The target is a lipocalin-like domain-containing protein from Algoriphagus, or possibly one domain of it. The site spans a helical stretch, several beta strands and the neighbouring loops, and the binder is an 85-residue helical miniprotein. The structures and outcomes here are all computed, so every statement about binding is a computational prediction rather than an experimental measurement.

Target sequence: MQRFLFSLIFFISIQSFGQVTYSQLIGKWQLVHFDGIAKIVNSPEFQNATESQRASMNIRIKARLESTVYEFLEGENLKYIDFDQQTILQKEAKVELSEGVMLLIHDEKGDRLARIVSLTEDKLVLQPMTKNSAMGNLTFERIVE

Starting binder: MRRRRRDDEDDLLEFIFEFAMRFLAFLIFFGYDSERLERAMERLERARSPEEIFEILDEVAEEIGDDDFGDFVEFLKRLYRRYQQ

Co-folded model of the target and the binder:
């Protein structure tokens, strides 16, 4: 009898442990996949472009994803790379993580909202929740140095 | 006035619209001027012709100075011209 009660209590504790904490985000993350653009490059209209045009566009897309890095720091700050006006700038934003695993990013250019769809030791999946977003998910992989 | 040709152009315009909207949303999420780009997305939703779409995209490309976006706009223009031939 007593062993079953301990097992039940332990199971309940594990279930309440499912929310993401900010400490789990800390570190560097490289963008490796964007659902929105992947859907476009797999479309019939994109496949109708010449082989040279598709190759050139895929190279540019890959380079853009690979240069997109998020670094979450202690103190709920985010460093990111901005490609504003043909300059590569490292910028900082404030971050809020709230119940339901919602990530709010505040910077000088505005607020952005994303849901954390998945977080493991080496993978982060965000779903942007912006008013005009039809992006699908963003997949990041942890940069290990 | 061909039925098949009109259907193909409508599909291409939808593709151009979707490509533009998804790239603009990407730029907004990654820190570009969200107010300006959101206005551009609203204008795109009201656009009724490829000329109007490309005018909006050209204005955005010029304002933000992003080489990748500019190259994507050129890709879309070339794709559209090819369908017209």
């Amino acid at each position: 009898m007593q062993r079953f009660l301990f097992s039940l209590i332990f199971f309940i504790s594990i279930q309440s442990f499912g929310q993401v904490t900010y400490s789990q985000l800390i570190g560097k993350w490289q963008l490796v996949h964007f659902d929105g653009i992947a859907k476009i490059v797999n479309s019939p209209e994109f496949q109708n472009a010449t082989e040279s045009q598709r190759a050139s566009m895929n190279i540019r897309i890959k380079a853009r994803l690979e240069s997109t890095v998020y670094e979450f720091l202690e103190g709920e700050n985010l460093k990111y790379i901005d490609f504003d006006q043909q300059t590569i700038l490292q910028k900082e934003a404030k971050v809020e993580l709230s119940e339901g695993v919602m990530l709010l990013i505040h910077d000088e250019k505005g607020d952005r909202l994303a849901r954390i769809v998945s977080l493991t030791e080496d993978k982060l999946v965000l779903q942007p929740m912006t008013k005009n977003s039809a992006m699908g998910n963003l997949t990041f992989e942890r940069i290990v140095e | 006035m061909r039925r098949r040709r009109r259907d193909d152009e409508d599909d291409l315009l939808e593709f151009i619209f979707e490509f533009a909207m998804r790239f603009l949303a990407f730029l907004i999420f990654f820190g570009y001027d969200s107010e300006r780009l959101e206005r551009a997305m609203e204008r795109l939703e009201r656009a009724r012709s490829p000329e109007e779409i490309f005018e909006i995209l050209d204005e955005v490309a010029e304002e933000i100075g992003d080489d990748d976006f500019g190259d994507f706009v050129e890709f879309l223009k070339r794709l559209y011209r090819r369908y017209q031939q």

In the starting model, binder helix 1 lays a row of phenylalanines along the site, helix 4 meets the target's helical stretch, and helix 2 reaches the loop around target Asn132. Changes always refer to the binder.

## Round 1

R22L with E45K is expected to enhance affinity. Arg22, in helix 1, hydrogen-bonds to the backbone of target Gly36 and Ala134 but sits near the like charge of target Lys39. Leucine gives up those bonds and packs against target Phe34, Ile37 and Met135, among others, so a neutral, greasy side chain probably suits this spot. Position 45 has no steady contact either way, though its contribution cannot be excluded. The pair becomes the running best.

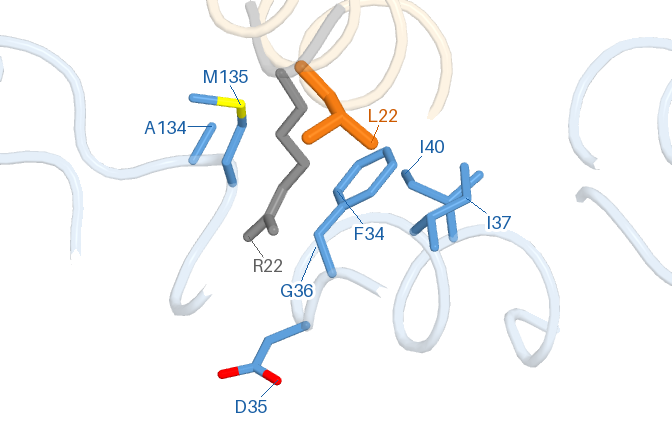
R22L near target Phe34, Gly36, Ile37 and Met135, with the old side chain gray, the new one orange and target residues blue. In every panel, a dashed line is a polar contact in that particular model; the description keeps to bonds found in a majority of the models.

## Round 2

F15Y, F26M, F30W and L79P give a predicted loss. In helix 1, Tyr15 loses packing on target Ile40, Ser43 and Phe46, and Met26 loses target Leu31 and Arg64. Trp30 leaves target Leu31, Tyr70 and Leu138, although it gains hydrogen bonds to Thr68 and Phe83. Pro79 trades target Ala49 for Glu45 and may strain helix 4. Thinner hydrophobic packing is a plausible cause, and the set is dropped.

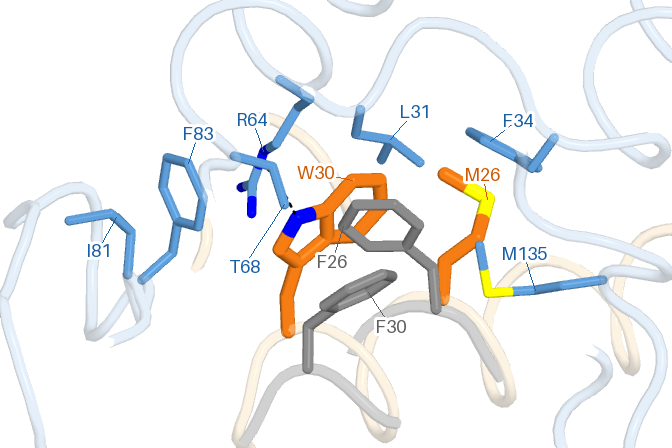
F30W and F26M among target Leu31, Phe34, Arg64, Thr68, Phe83 and Met135.

## Round 3

D68L and F75L, both in helix 4, are expected to hurt. Leu68 lies against target Arg60 and Arg64 but cannot form the aspartate's salt bridges with them. Leu75 keeps target Phe46 and Met57 while losing Ala49 and Gln53. In this setting, the leucines seem to return less than they give up, so the round 1 design stays.

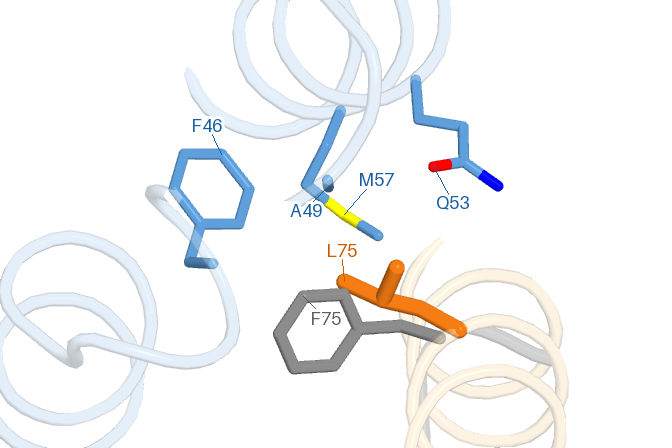
F75L near target Phe46, Ala49, Gln53 and Met57, with the old binder laid onto the new pose.

## Round 4

F29M, M41K, I64Y and R82L bring a large predicted loss and are discarded. In the running best, Phe29 packs among target Arg112, Ala114, Pro128, Met135 and Leu138. Met41 rests on target Asn132, while Ile64 and Arg82 hydrogen-bond to the backbone of target Gln85 and Asn48, respectively. The variant cannot be placed reliably on the target, so its contacts are unknown and the cause is uncertain.

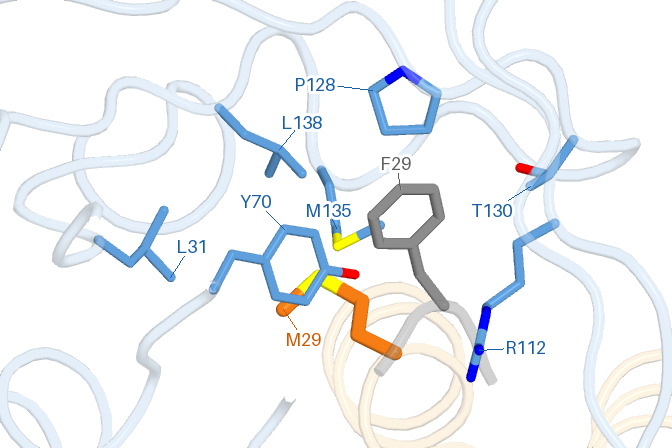
F29M near target Tyr70, Arg112, Pro128, Met135 and Leu138, with the variant laid onto the earlier design's pose.

## Round 5

E55R, D68L, D71G and F75L are predicted to be helpful. The binder shifts, and Leu68 now packs on target Phe34 and Ile61 as well as Arg60 and Arg64. Gly71 gives up a salt bridge to target Arg60, Leu75 only grazes the surface, and position 55, in helix 3, has no steady contact before or after.

The same leucines were expected to hurt in round 3, so adding E55R and D71G makes the difference. Perhaps removing the side chain at 71 lets helix 4 settle with Leu68 better buried. All four changes join the running best.

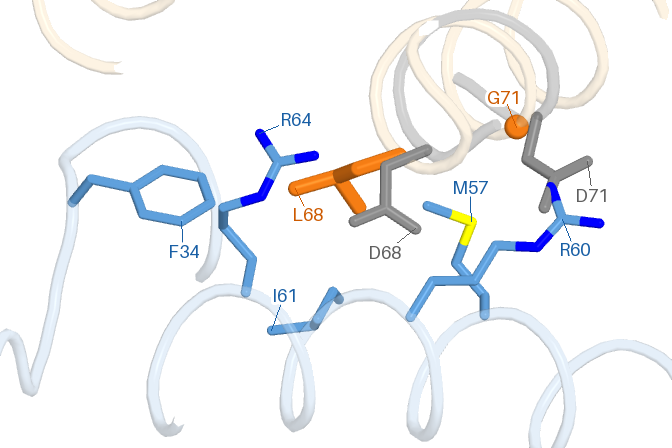
D68L and D71G beside target Phe34, Met57, Arg60, Ile61 and Arg64, with the old binder laid onto the new pose.

## Round 6

R4P with F30M is expected to reduce affinity sharply. Phe30, at the end of helix 1, packs on target Leu31, Phe34, Arg64 and Phe83 and shares a backbone hydrogen bond with Phe83. Methionine loses that bond and makes only glancing contacts. Position 4 has no steady contact in either form, making the missing ring the likelier cause. Neither change is kept.

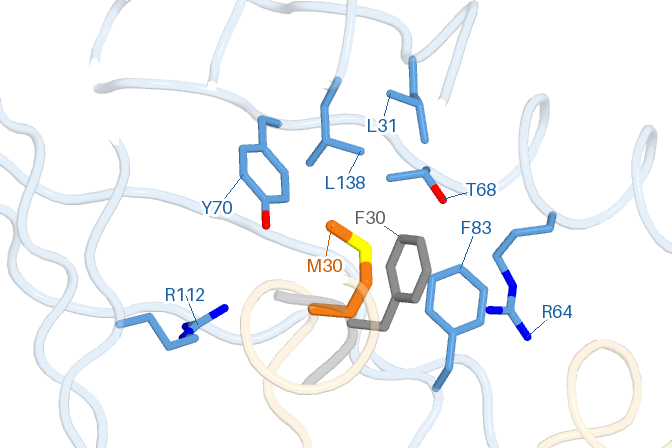
F30M among target Leu31, Arg64, Thr68, Tyr70, Phe83 and Leu138.

## Round 7

A25G, E38Y, D67T and R82F are predicted to be very harmful. Glu38, in helix 2, hydrogen-bonds to target Lys131 and Asn132, whereas tyrosine merely packs on Lys131. Thr67 loses a salt bridge to target Arg60, and Phe82 loses one to target Glu45. Position 25 stays marginal at the interface, though glycine may loosen helix 1. The lost polar anchors could explain the result, and round 5 remains the running best.

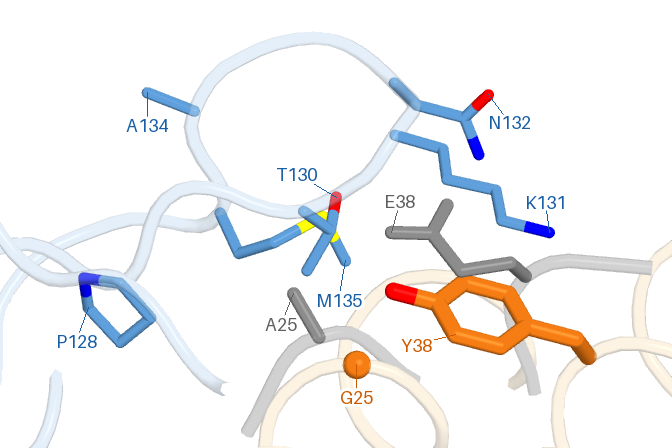
E38Y and A25G near target Pro128, Thr130, Lys131, Asn132 and Met135.

## Round 8

For F19H, I28L and F30Y, the outcome is a large predicted loss. The pose moves, His19 keeps target Ile40 but loses Gly36, and Leu28 only brushes target Arg112. Tyr30 hydrogen-bonds to target Thr68 yet loses Leu31, Phe34 and the backbone bond to Phe83. The hydroxyl may pull the ring from its hydrophobic seat. The set is dropped.

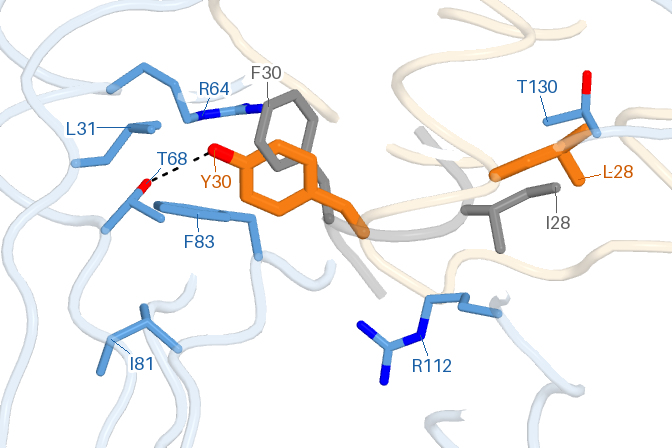
F30Y and I28L near target Leu31, Arg64, Thr68, Phe83 and Arg112.

## Round 9

L22D, I28V and E42V are expected to hurt badly. Asp22 gains a hydrogen bond to the backbone of target Gly136 but stops packing on Asp35, and it brings a negative charge to that acidic neighbourhood. Val28 moves from target Arg112 to Thr130, while position 42 still just skims target Asn132. As in round 1, position 22 seems to prefer no charge, though it is not tested alone. Nothing carries forward.

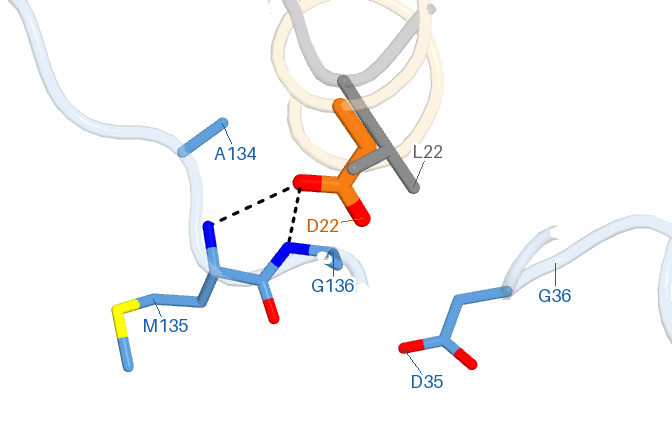
L22D beside target Asp35, Gly36, Met135 and Gly136.

## Round 10

E18N, I28V, F29Y and D67N are expected to reduce affinity greatly. Phe29 sits in a largely hydrophobic pocket on the target's strands. In the shifted pose, tyrosine keeps target Arg112 and Pro128 but loses Ile105, Leu113, Ala114 and Leu138, suggesting a poor fit for its hydroxyl. Asn18 and Val28 have no steady contact, and Asn67 loses the salt bridge to target Arg60. The running best stands.

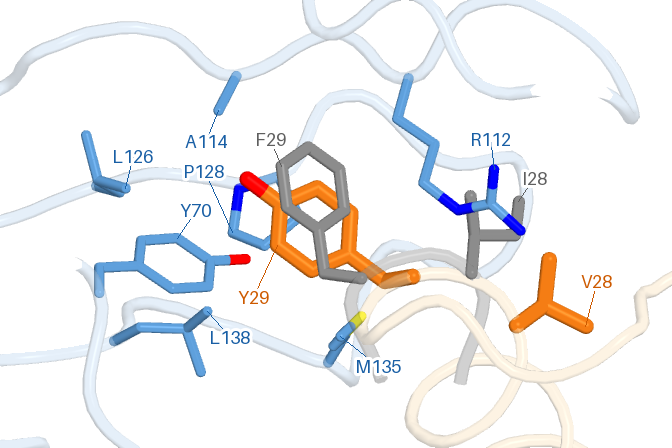
F29Y and I28V near target Tyr70, Arg112, Ala114, Pro128 and Leu138.

## Round 11

A large predicted loss follows from I28E, D67G and L79R. Glu28 hardly reaches target Arg112, despite its complementary charge, where isoleucine packed against it. Gly67 retains a backbone hydrogen bond to target Arg60 but no salt bridge, and Arg79 has only a light touch on target Glu45, where leucine packed. All three contacts thin out, so the cause cannot be singled out. The variant is set aside.

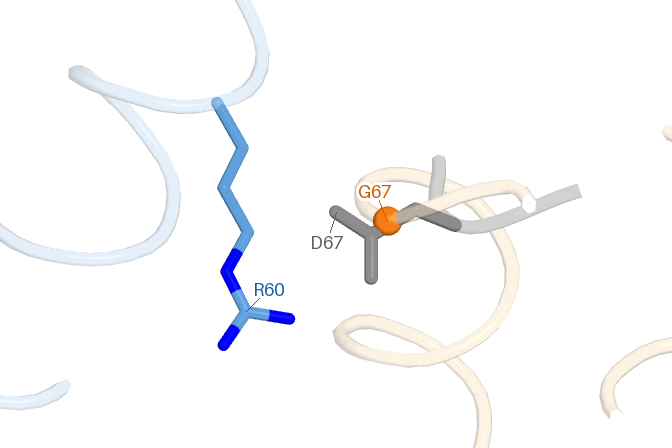
D67G next to target Arg60.

## Round 12

A25F, L27I, F72I and R78K are predicted to do considerable harm and are not kept. Phe72, in helix 4, packs on target Ile40, Met57 and Ile61, but the smaller isoleucine reaches only Met57. Phe25 adds packing on target Thr130 and Met135, while positions 27 and 78 contribute little before or after. The pose shifts, perhaps because bulk is added under one helix and removed under another.

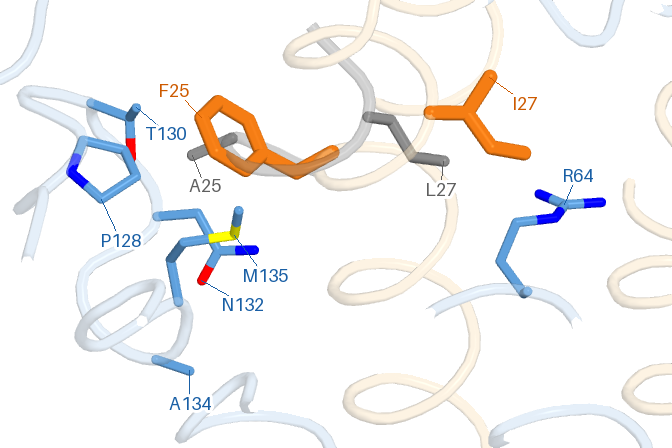
A25F and L27I near target Arg64, Pro128, Thr130 and Met135.

## Round 13

D33A, E38T and E42Q give a large predicted loss. The short Thr38 loses all of the glutamate's contacts with target Thr130, Lys131 and Asn132, and Gln42 drifts off Asn132. Ala33, in the loop after helix 1, gains a backbone hydrogen bond to target Asp82 as the binder moves. Together with round 7, this suggests that Glu38 fastens helix 2 to the target. The changes are discarded.

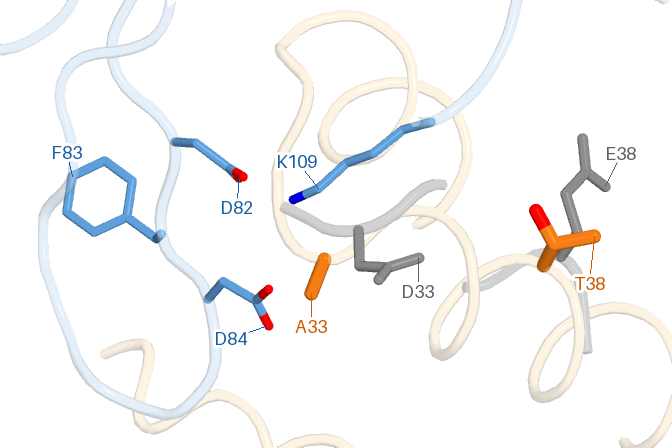
E38T and D33A, with target Asp82, Phe83, Asp84 and Lys109 drawn and the old binder laid onto the new pose.

## Round 14

F23I, F30Y, L68V and L75I are expected to reduce affinity substantially. In another shifted pose, Ile23 trades target Phe34 for Ile40, and Tyr30 repeats its round 8 contacts. Val68 loses target Phe34 and Ile61. Ile75 gains packing on target Phe46, Gln53 and Met57, but three binder residues have let go of target Phe34, which may matter more. The running best is unchanged.

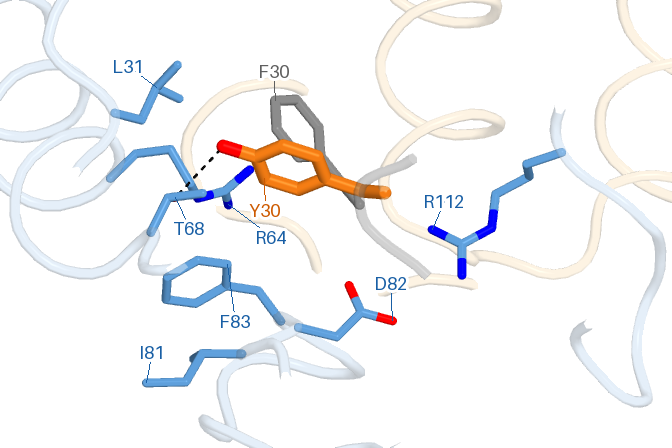
F30Y among target Leu31, Arg64, Thr68, Ile81 and Phe83.

## Round 15

F23I with F29G is expected to hurt. Glycine has no side chain to fill the Phe29 pocket and only skims target Phe34, Pro128 and Leu138, while Ile23 leaves Phe34 and grazes Ile40. The binder shifts, and the pair is dropped. The contacts do not explain why emptying this pocket costs less than many milder-looking changes.

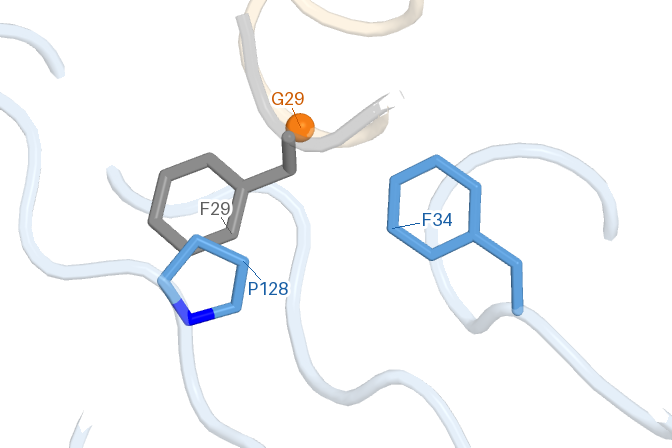
F29G near target Phe34 and Pro128, with the old binder laid onto the new pose.

## Round 16

F29G, F30M and K45E are predicted to be severely harmful. The pose shifts, with Gly29 scarcely touching target Arg112 and Pro128, and Met30 packing on target Thr68 and Leu138 without the backbone bond to Phe83. Glu45 in the binder also loses the lysine's contact with target Asn132. Removing both adjacent rings plausibly unseats this end of helix 1. None of the changes is kept.

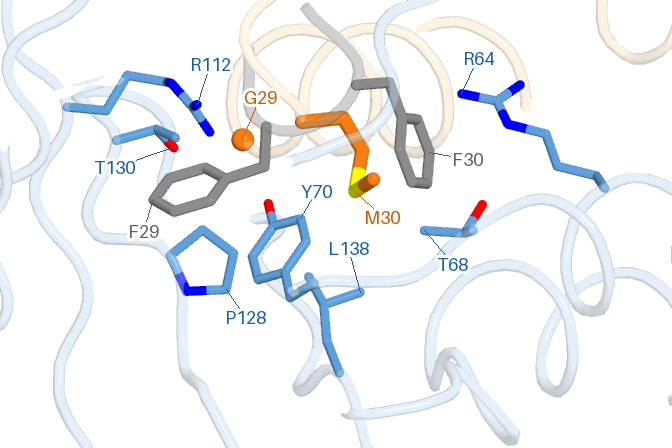
F30M and F29G near target Thr68, Tyr70, Arg112, Pro128 and Leu138.

## Round 17

Y32H, D67E and R78A yield a predicted loss, with a shifted pose. Tyr32, in the loop after helix 1, packs on target Phe83 and Asp84 and hydrogen-bonds to the Phe83 backbone, whereas the shorter histidine makes only faint contact. Glu67 keeps the charge but not the salt bridge to target Arg60, suggesting that length matters too. Position 78 remains peripheral. The round 5 design stays.

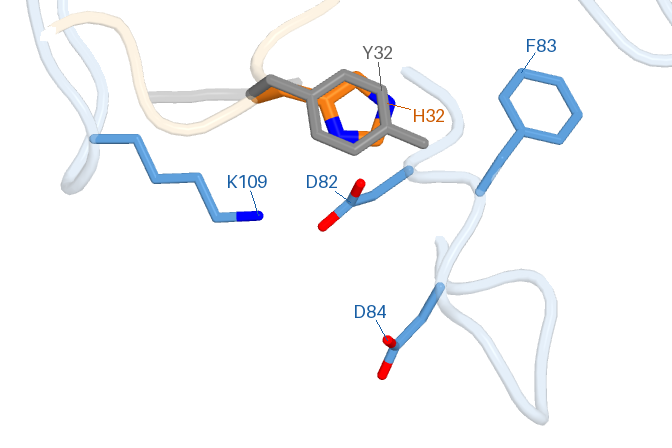
Y32H beside target Asp82, Phe83, Asp84 and Lys109.

## Round 18

I16L, E42D and L79R are expected to enhance affinity and become the running best. Asp42, in helix 2, hydrogen-bonds to target Asn132, which the longer glutamate only brushed. Position 16 has no steady contact before or after, and Arg79 trades packing on target Glu45 for light contact with Glu45 and Asn48. Elsewhere, binder Glu18 gains a salt bridge to target Lys39. These polar links may explain the gain, but no change is isolated, and L79R also accompanied the predicted loss in round 11.

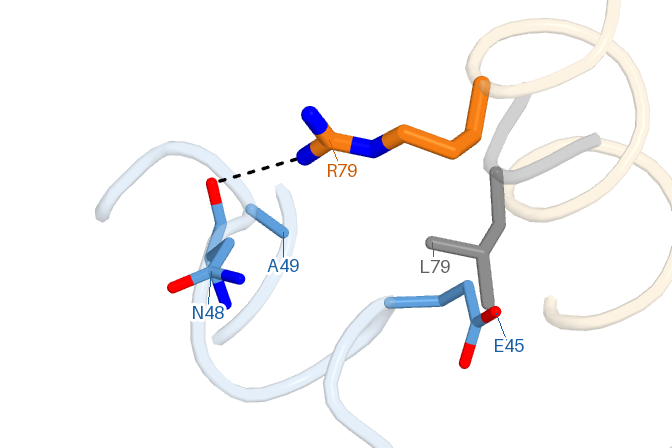
L79R near target Glu45, Asn48 and Ala49, with the old binder laid onto the new pose.

## What the target wants

The best design overall comes from round 18 and carries I16L, R22L, E42D, E45K, E55R, D68L, D71G, F75L and L79R. Its interface is modelled with confidence, and it is predicted to bind far better than the starting binder.

Final binder: MRRRRRDDEDDLLEFLFEFAMLFLAFLIFFGYDSERLERAMDRLKRARSPEEIFRILDEVAEEIGDDLFGGFVELLKRRYRRYQQ

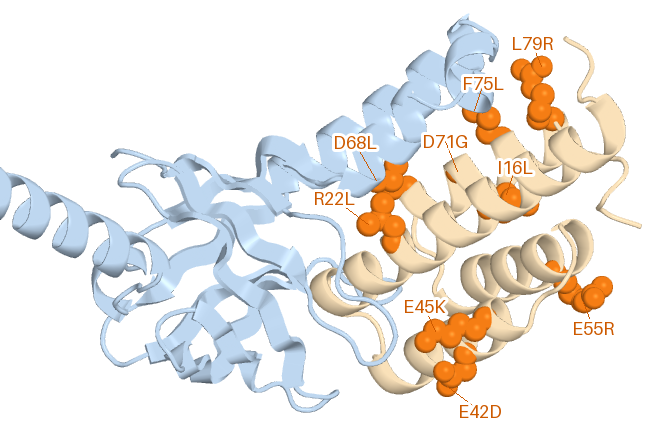
The whole final complex, with the target pale blue, the binder pale orange and side chains that differ from the start as orange spheres.

The predictions favor a hydrophobic core built on binder helix 1, though changes always came in groups, so individual preferences are inferred. Phe29 fills the pocket around target Ile105, Ala114 and Pro128, Phe30 sits among target Leu31, Phe34 and Phe83, and Phe23 and Phe26 cover target Phe34 and Gly36. Beside them, the models favor uncharged Leu22, Ile28 against target Arg112, and Tyr32 on the target's Phe83 loop. On helix 4, they favor Phe72 against target Ile40 and Met57, and Leu68 against target Ile61 when accompanied by Gly71 and Arg55.

Around this core, the predictions favor polar side chains of the proper reach: binder Glu38 and Asp42 at the target's Lys131 and Asn132 loop, Asp67 at target Arg60, and Glu18 at target Lys39. They argue against a charge at binder position 22, a smaller residue at 72, and replacing Glu38 or Asp67. Above all, they favor leaving Phe29 and Phe30 alone, since every variant that altered either, even to tyrosine, is expected to reduce affinity.